Client: This site on serine acetyltransferase is mostly loops, where charged and polar side chains sit among small hydrophobic patches. How can an antibody Fv satisfy both kinds of chemistry?

The target: MNVYKWYKVSRVLYEWKIPFIPGFITYLIRFIFGCYIPFSARIGKRTTLGYGGLGIVIHRRAIIGDNCIINAGVTIGGTSKKNNVPKLGDKVYVGTGAKILGPVSIGNNVVIGANAVVLKDIPDNCMVVGIPAKIVKTDINIDNYL

The starting Fv: VH: QVQLQESGPGLVAPSQSLSITCTVSGFSLTSYRVNWVRQPPGKGLEWLGMIYETGYISYNSALKSRLSISKDNSKSQVFLKMNSLHTDDTARYYCARQDITKSDYWGQGTTLTVSS VL: DIVLTQSPASLSASVGETVTITCRASGNIEGLVAWYQQKQGKSPQLLVYYNKKLFDGVPSRFSGSGSGTQYSLKINSLQPEDFGSYYCQHTYDLPTTFGGGTKLEIK

A model of the two together, with the target as the first chain:
């Protein structure tokens, strides 16, 4: 069962301006898969929600690019303020349990280590680990990590 | 072709308000941030604030009480407003396209003179 | 706030010489430094970003180096068109601040 496909149905219906049903699908995703993947978040093509999305929480206005891997237990969240939301580029690997919090932008071809806490912007082509996340490698070849 | 162009009033009296428009082309405001930077005559660059592609806004803390930044994605325009002008606000005002590591394209700048 | 201190404040050199401009940060900025050239009466132009990456169209005689809190812009084989002011900027966190500038004068 593919949680991204459930999200995508909810997203398409939302874009068609169908009332209530997108929210109901988001509720069903939460009940069935144990994750919060709202219809209002923008999640790009070929992005994988690992382990059926288990424990993933995505902000209702988050932006996630194409060809990403979002592993179990990941939080992509903002603060209570409007527009204080994360944006991820393309080909971003988010390790299990990582937290990406606040108005941060993650570039393309980025690896975020398991349980890392990302509180600032992360440039293209790098690996970050730790709490708070620090850049530990640059100019990485993302294919070595996917 | 990426371009940014500032337009503003040129001359403003003290205690009045400044409004500058940055019109961009060749890129989307939903994909890039825009910085506002000023340069007083004969002095260095001072960061004023930034509006993120998501609409989040960060201001220079020293000027925050007087600054307002906004944008209209559909018109490709970014707006800077500054209230309670002083003669010290006399400077050339720039908008620049920003990503995570760089301000790669700058407007030509518009000069503001604050004088009675 | 992270403060960037540039040195020297001004510099005179002859065509063909190699010059180095230094930018010291008050805290570790993890290589998130960009360098700009500004000619008299013109807007700043990006030269180098993320410490060592050369912006498109910028001559290879420009190079960046450094780590931690100390960063440098090196200009090999100085040309007449390199006259102007140079600024460093960090993009490590907010506010993104600029160095005080270095005025490069050609003898």
């Amino acid at each position: 069962m593919n949680v991204y496909k459930w999200y995508k149905v909810s997203r398409v219906l939302y874009e068609w301006k169908i009332p209530f049903i997108p929210g109901f699908i988001t509720y069903l995703i939460r009940f069935i898969f144990g994750c919060y993947i709202p219809f209002s978040a923008r999640i790009g093509k070929r992005t994988t929600l690992g382990y059926g999305g288990l424990g993933i929480v995505i902000h209702r206005r988050a932006i996630i690019g194409d060809n990403c891997i979002i592993n179990a237990g990941v939080t992509i969240g903002g603060t209570s303020k409007k527009n204080n939301v994360p944006k991820l580029g393309d080909k971003v690997y988010v390790g299990t349990g990582a937290k990406i919090l606040g108005p941060v932008s993650i570039g393309n071809n980025v690896v975020i280590g398991a349980n890392a806490v990302v509180l600032k912007d992360i440039p293209d082509n790098c690996m970050v680990v730790g709490i708070p996340a620090k850049i530990v490698k640059t100019d990485i070849n993302i294919d070595n990590y996917l | 072709q990426v371009q940014l162009q500032e337009s503003g009033p040129g001359l403003v009296a003290p205690s009045q308000s400044l409004s500058i428009t940055c019109t961009v082309s060749g890129f989307s405001l939903t994909s890039y941030r825009v910085n506002w930077v000023r340069q007083p005559p004969g002095k260095g660059l001072e960061w004023l604030g930034m509006i993120y592609e998501t609409g989040y806004i960060s201001y220079n803390s020293a000027l925050k009480s007087r600054l307002s930044i906004s944008k209209d994605n559909s018109k490709s325009q970014v707006f800077l407003k500054m209230n309670s002008l002083h003669t010290d606000d006399t400077a050339r005002y720039y908008c620049a396209r920003q990503d995570i590591t760089k301000s790669d394209y700058w407007g030509q700048g518009t000069t503001l003179t604050v004088s009675s | 706030d992270i403060v960037l201190t540039q040195s020297p404040a001004s510099l005179s050199a002859s065509v063909g010489e190699t010059v180095t401009i230094t930018c010291r940060a008050s805290g570790n900025i993890e290589g998130l430094v960009a360098w700009y050239q500004q000619k008299q009466g013109k807007s700043p132009q990006l030269l180098v970003y993320y410490n060592k990456k050369l912006f498109d169209g910028v001559p290879s005689r420009f190079s960046g180096s450094g780590s931690g809190t100390q960063y440098s812009l090196k200009i090999n084989s100085l040309q007449p068109e390199d006259f102007g002011s140079y600024y460093c900027q960090h993009t490590y966190d907010l506010p993104t601040t600029f160095g005080g500038g270095t005025k490069l004068e050609i003898k």

Consultant: Every structure and outcome here is a computed prediction, with no assay behind it. Numbering runs sequentially along each chain, without an antibody scheme.

Client: Heavy-chain Thr54 rests on target Val85 and hydrogen-bonds to the Asn83 backbone, while heavy-chain Tyr56 covers target Asn83, Asn84 and Pro103. If this CDR-H2 loop acquires p.Thr54Trp + p.Tyr56Phe, which direction would binding move?

Consultant: Sharply downward, the predictions say. No reliable pose emerges, so there are no contacts to explain the loss, and neither swap can be singled out.

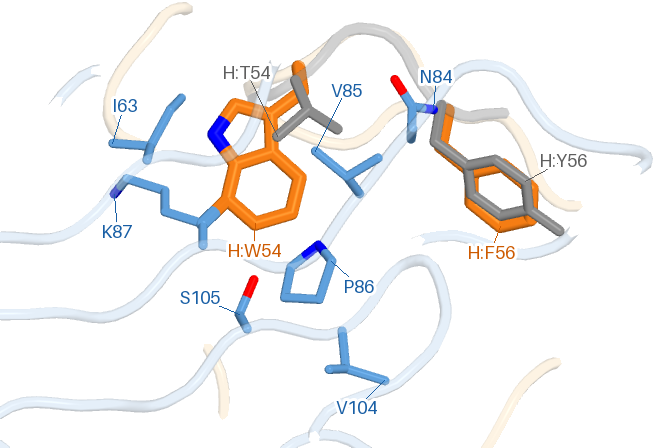
Heavy-chain p.Thr54Trp + p.Tyr56Phe near target Asn84, Val85 and Lys87, with old side chains gray, new ones orange and target residues blue. Dashes in these pictures mark polar contacts in a single prediction; the text follows the consensus of the predictions, so the two can differ.

Client: Heavy-chain Tyr52, in the same loop, only grazes target Pro103 and Asp121. Does p.Tyr52Phe reduce affinity?

Consultant: Yes, predicted affinity falls steeply, and the Fv has no dependable placement. Only a hydroxyl is removed, which suggests a polar role that those faint contacts don't reveal.

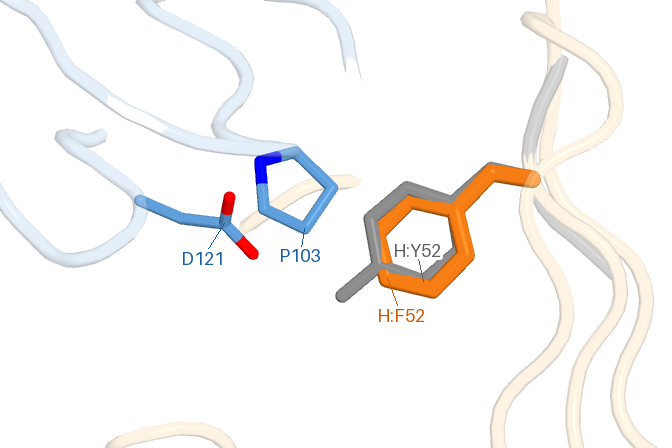
Heavy-chain p.Tyr52Phe with target Pro103 and Asp121.

Client: In CDR-H1, heavy-chain Thr30 brushes target Lys87, and heavy-chain Arg33 salt-bridges target Asp121 and hydrogen-bonds to Ser105. Light-chain Leu32 and Tyr50, in CDR-L1 and CDR-L2, lean on target Pro123. Suppose we introduce heavy-chain p.Thr30Val + p.Arg33Ile with light-chain p.Leu32Met + p.Tyr50Ile. What happens?

Consultant: Binding is expected to weaken greatly, with no credible complex. Isoleucine cannot replace arginine's charge or hydrogen bonding, a plausible cause, though the other swaps may contribute.

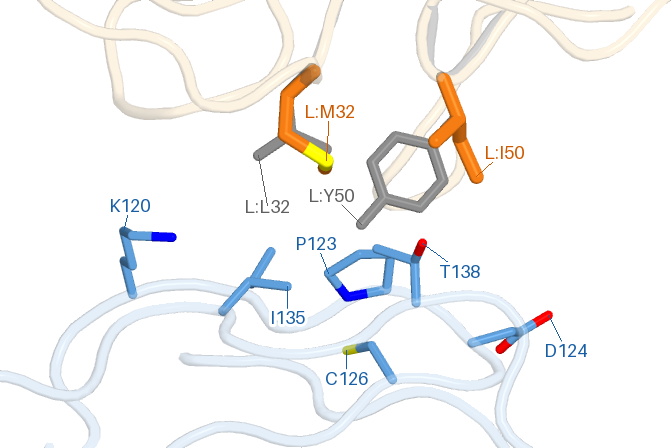
Light-chain p.Leu32Met + p.Tyr50Ile around target Pro123, Ile135 and Thr138.

Client: Heavy-chain Glu53 lies against target Lys87, salt-bridges it and hydrogen-bonds to Ser105. Heavy-chain Tyr56 still covers target Asn83, Asn84 and Pro103. Pick the word for p.Glu53Asp + p.Tyr56Phe: stronger or weaker?

Consultant: Stronger, as modelled, so this variant replaces the starting design as the current lead. Heavy-chain Asp53 keeps only the salt bridge, and heavy-chain Phe56 stays on target Asn83 and Pro103. Elsewhere, light-chain Glu30 gains a hydrogen bond to the target's Ile135 backbone, while heavy-chain Thr54 loses its own to target Asn83. A shorter acid and a plain ring apparently suffice, perhaps letting the Fv settle differently, but the credit can't be divided.

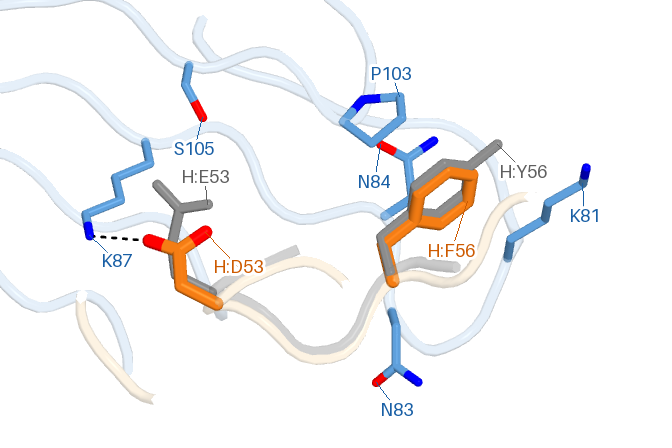
Heavy-chain p.Glu53Asp + p.Tyr56Phe beside target Asn83, Lys87, Pro103 and Ser105.

Client: Light-chain Leu32 touches target Pro123, and light-chain Tyr92, in CDR-L3, lies along target Lys120. What happens to binding if we go with p.Leu32Glu + p.Tyr92Leu?

Consultant: Predicted binding gets much weaker, and the docking is uncertain. A carboxylate against proline's nonpolar ring may be costly, as may losing tyrosine's broad face.

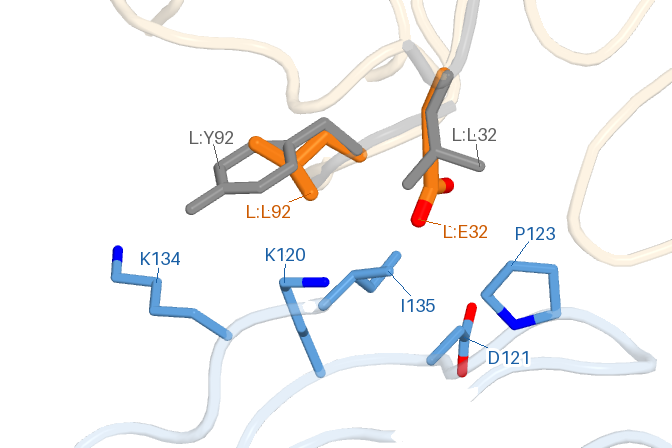
Light-chain p.Leu32Glu + p.Tyr92Leu near target Lys120, Asp121 and Pro123.

Client: Take those same contacts with target Pro123 and Lys120. Would light-chain p.Leu32Ser + p.Tyr92Ala outcompete the current lead?

Consultant: No, it is predicted to lose by a wide margin, without settling into a clear pose. Both side chains shrink, probably giving up useful packing surface.

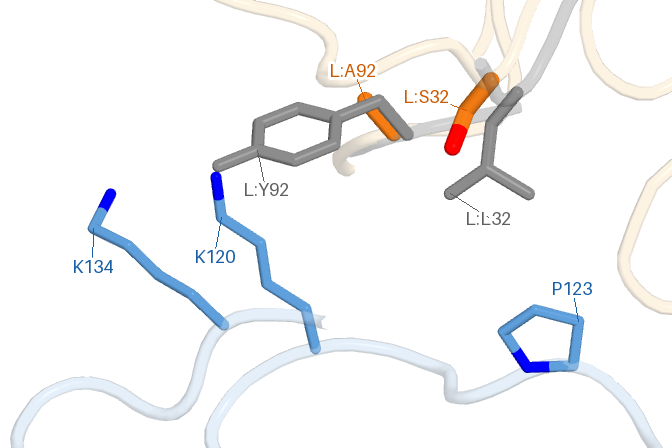
Light-chain p.Leu32Ser + p.Tyr92Ala with target Lys120, Pro123 and Lys134.

Client: In the current lead, heavy-chain Tyr52 sits against target Pro103, and heavy-chain Thr54 against target Val85. With p.Tyr52Trp + p.Thr54Asn, which way would binding move?

Consultant: Far downward, by prediction, leaving no trustworthy contacts to inspect. Tryptophan, like phenylalanine, lacks the tyrosine hydroxyl, which may matter again, although the asparagine confounds that reading.

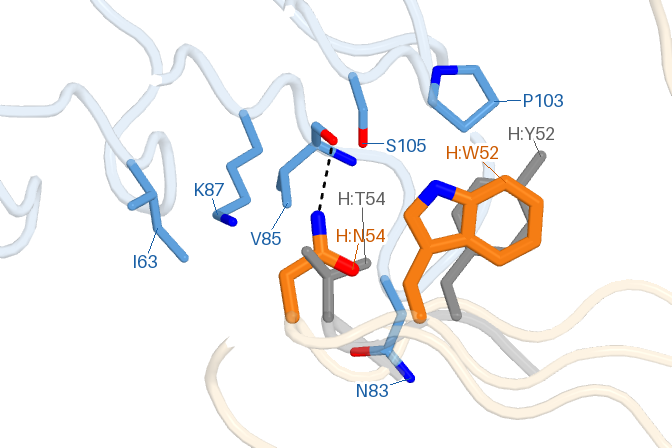
Heavy-chain p.Tyr52Trp + p.Thr54Asn among target Asn83, Val85 and Pro103.

Client: Does heavy-chain p.Thr54Trp alone, replacing that threonine on target Val85, reduce affinity?

Consultant: Yes, computed affinity drops a long way. With no convincing pose, the cause stays unexplained. It shows only that this swap by itself does not suit the current lead.

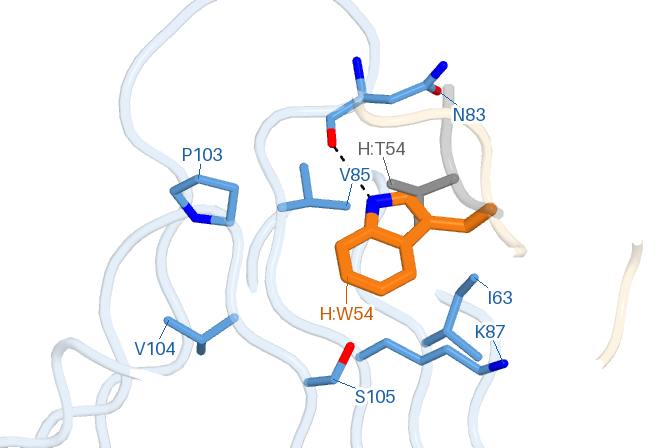
Heavy-chain p.Thr54Trp near target Ile63, Val85, Lys87 and Pro103.

Client: Suppose light-chain p.Tyr92Arg is introduced, where the tyrosine lies along target Lys120. What would happen to binding?

Consultant: It is predicted to improve, and this becomes the current lead. Light-chain Arg92 still lies along target Lys120, despite the like charge, and adds a hydrogen bond to the target's Asp121 backbone. Light-chain Asp93 now contacts that lysine and takes over the salt bridge from light-chain Glu30. Arginine's long stem probably preserves packing while its tip reaches the backbone, and the neighbouring acid may offset the repulsion.

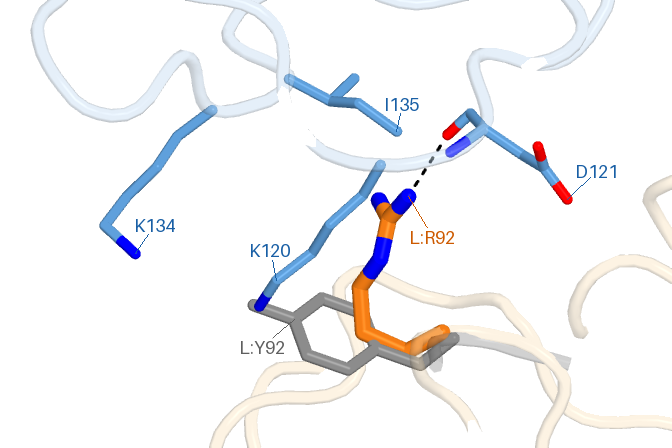
Light-chain p.Tyr92Arg beside target Lys120 and Asp121.

Client: The backbone of heavy-chain Gly55 hydrogen-bonds to target Asn83, and light-chain Tyr50 rests on target Pro123. For heavy-chain p.Gly55Tyr + light-chain p.Tyr50Arg, is the word stronger or weaker?

Consultant: Much weaker, as modelled, and the Fv docks differently. Heavy-chain Tyr55 meets target Tyr14 and Phe39. Light-chain Arg50 touches target Pro103, hydrogen-bonds to its backbone and salt-bridges target Asp121. The original arrangement may need glycine's flexibility or the ring on target Pro123, and the new contacts apparently don't compensate.

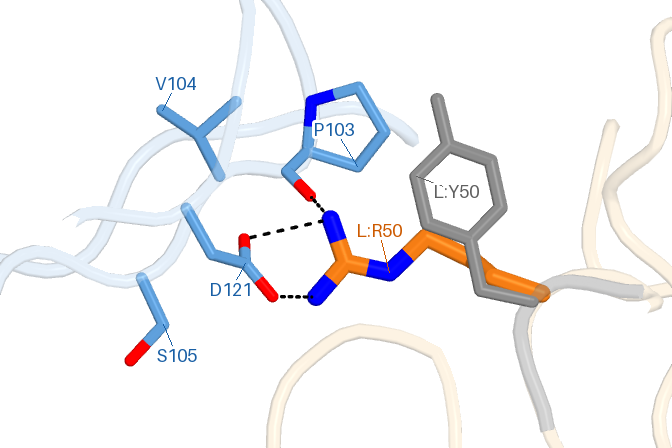
Light-chain p.Tyr50Arg with target Pro103, Ser105 and Asp121.

Client: Heavy-chain Thr30 skims target Lys87. Light-chain Glu30 touches target Lys134 and bonds to the Ile135 backbone, light-chain Tyr50 covers target Pro123, and light-chain Asp93 pairs with target Lys120. What happens if we go with heavy-chain p.Thr30Asp and light-chain p.Glu30Leu + p.Tyr50Met + p.Asp93Leu?

Consultant: Expected binding gets far weaker, with no well-defined complex. Removing two acids beside target lysines is a likely cause, since leucine offers neither charge nor side-chain hydrogen bonds, but no swap is isolated.

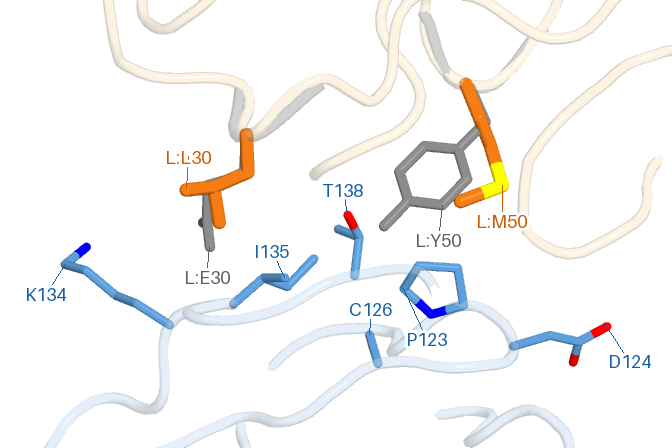
Light-chain p.Glu30Leu + p.Tyr50Met near target Pro123, Lys134 and Ile135.

Client: Heavy-chain Phe56 lies over target Asn83 and Pro103, and light-chain Glu30 still meets target Lys134 and Ile135. Would heavy-chain p.Phe56Asn + light-chain p.Glu30Arg outcompete the current lead?

Consultant: No, the prediction has it losing heavily, with its placement unresolved. Asparagine gives up the aromatic face, and arginine brings positive charge toward a target lysine. Either could be responsible.

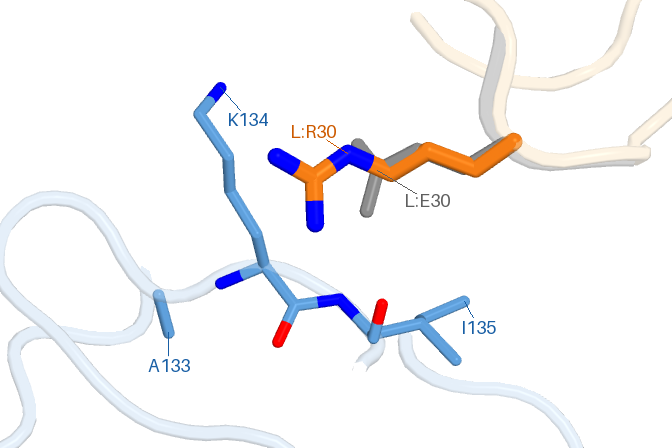
Light-chain p.Glu30Arg beside target Ala133, Lys134 and Ile135.

Client: Heavy-chain Thr54 rests on target Val85, while heavy-chain Ser58 in CDR-H2, heavy-chain Asp99 in CDR-H3 and light-chain Val33 in CDR-L1 make no consistent target contact. If the current lead acquires heavy-chain p.Thr54Trp + p.Ser58Ala + p.Asp99Pro with light-chain p.Val33Ile, where would binding move?

Consultant: Upward, according to the predictions, and all four swaps carry forward. Heavy-chain Trp54 nestles among target Ile63, Asn83, Lys87, Pro103 and Ser105, and hydrogen-bonds to the Asn83 backbone. The other three new residues still make no lasting target contact.

Nearby, heavy-chain Tyr52 trades its packing against target Pro103 for a hydrogen bond to target Asp121. Heavy-chain Asp53 and Thr101 gain packing against target Lys87 and Pro123 respectively, and heavy-chain Arg33 loses its bond to target Ser105.

Since tryptophan fares poorly in the earlier variants, its fit seems to depend on context. The companion swaps may reshape the loops, or light-chain Arg92, absent from those variants, may help seat the Fv.

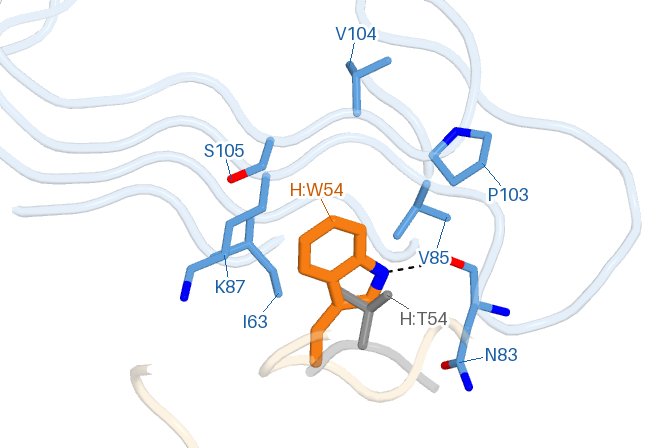
Heavy-chain p.Thr54Trp with target Ile63, Asn83, Lys87, Pro103 and Ser105.

Client: Heavy-chain Phe56 now covers target Asn83, Asn84 and Pro103. Does p.Phe56Ile reduce affinity?

Consultant: Yes, modelled affinity decreases greatly. Heavy-chain Ile56 merely brushes target Asn83 and Pro103, and heavy-chain Asp53 and Trp54 lose their packing against target Lys87 and Pro103 respectively. Hydrophobicity alone seems insufficient: a flat ring probably spans this surface and supports its neighbours as a short, branched chain cannot.

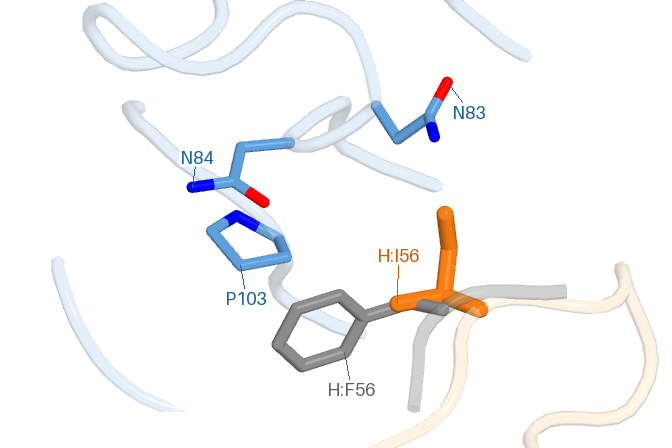
Heavy-chain p.Phe56Ile near target Asn83, Asn84 and Pro103.

Client: Which design comes out best overall?

Consultant: The one carrying heavy-chain p.Glu53Asp + p.Thr54Trp + p.Tyr56Phe + p.Ser58Ala + p.Asp99Pro and light-chain p.Val33Ile + p.Tyr92Arg. It is predicted to bind far better than the starting Fv, with a confidently modelled interface.

Its sequence: VH: QVQLQESGPGLVAPSQSLSITCTVSGFSLTSYRVNWVRQPPGKGLEWLGMIYDWGFIAYNSALKSRLSISKDNSKSQVFLKMNSLHTDDTARYYCARQPITKSDYWGQGTTLTVSS VL: DIVLTQSPASLSASVGETVTITCRASGNIEGLIAWYQQKQGKSPQLLVYYNKKLFDGVPSRFSGSGSGTQYSLKINSLQPEDFGSYYCQHTRDLPTTFGGGTKLEIK

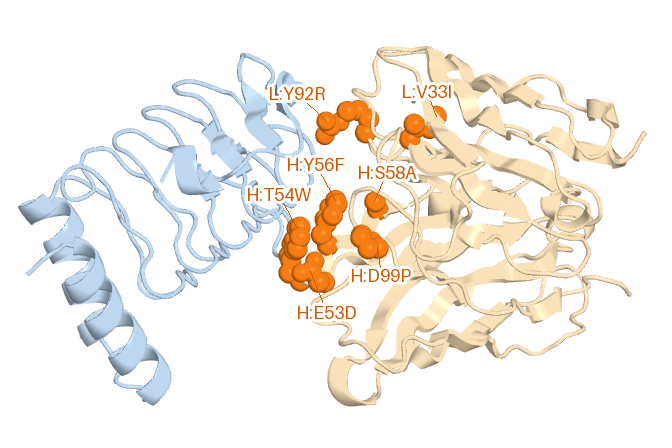
The whole final complex, with the target pale blue, the binder pale orange and side chains that differ from the start as orange spheres.

Client: So what does this target want from a binder?

Consultant: The predictions favor an aromatic CDR-H2 supported by matched charges. On the heavy chain, that means a ring at 56 over target Asn83 and Pro103, an acid at 53 for target Lys87, and Arg33 with the Tyr52 hydroxyl for target Asp121. Heavy-chain Gly55 supplies a backbone hydrogen bond, and heavy-chain Trp54 adds broad packing, though it is favored only alongside the other swaps.

Target Pro123 is covered by heavy-chain Ile100 and Thr101 and light-chain Tyr50, while light-chain Leu32 ends up against target Ile135. The favored polar partners are light-chain Arg92 and Asp93 around target Lys120 and Asp121, light-chain Glu30 by target Lys134 and Ile135, and light-chain Lys53 for target Asp139.

The clearest predicted things to avoid are removing the heavy-chain Tyr52 hydroxyl, trading the ring at heavy-chain 56 for a branched chain, and adding heavy-chain Trp54 unsupported. Less certainly, because those swaps come in groups, the predictions also disfavor stripping away charged partners or making light-chain 32 small or acidic.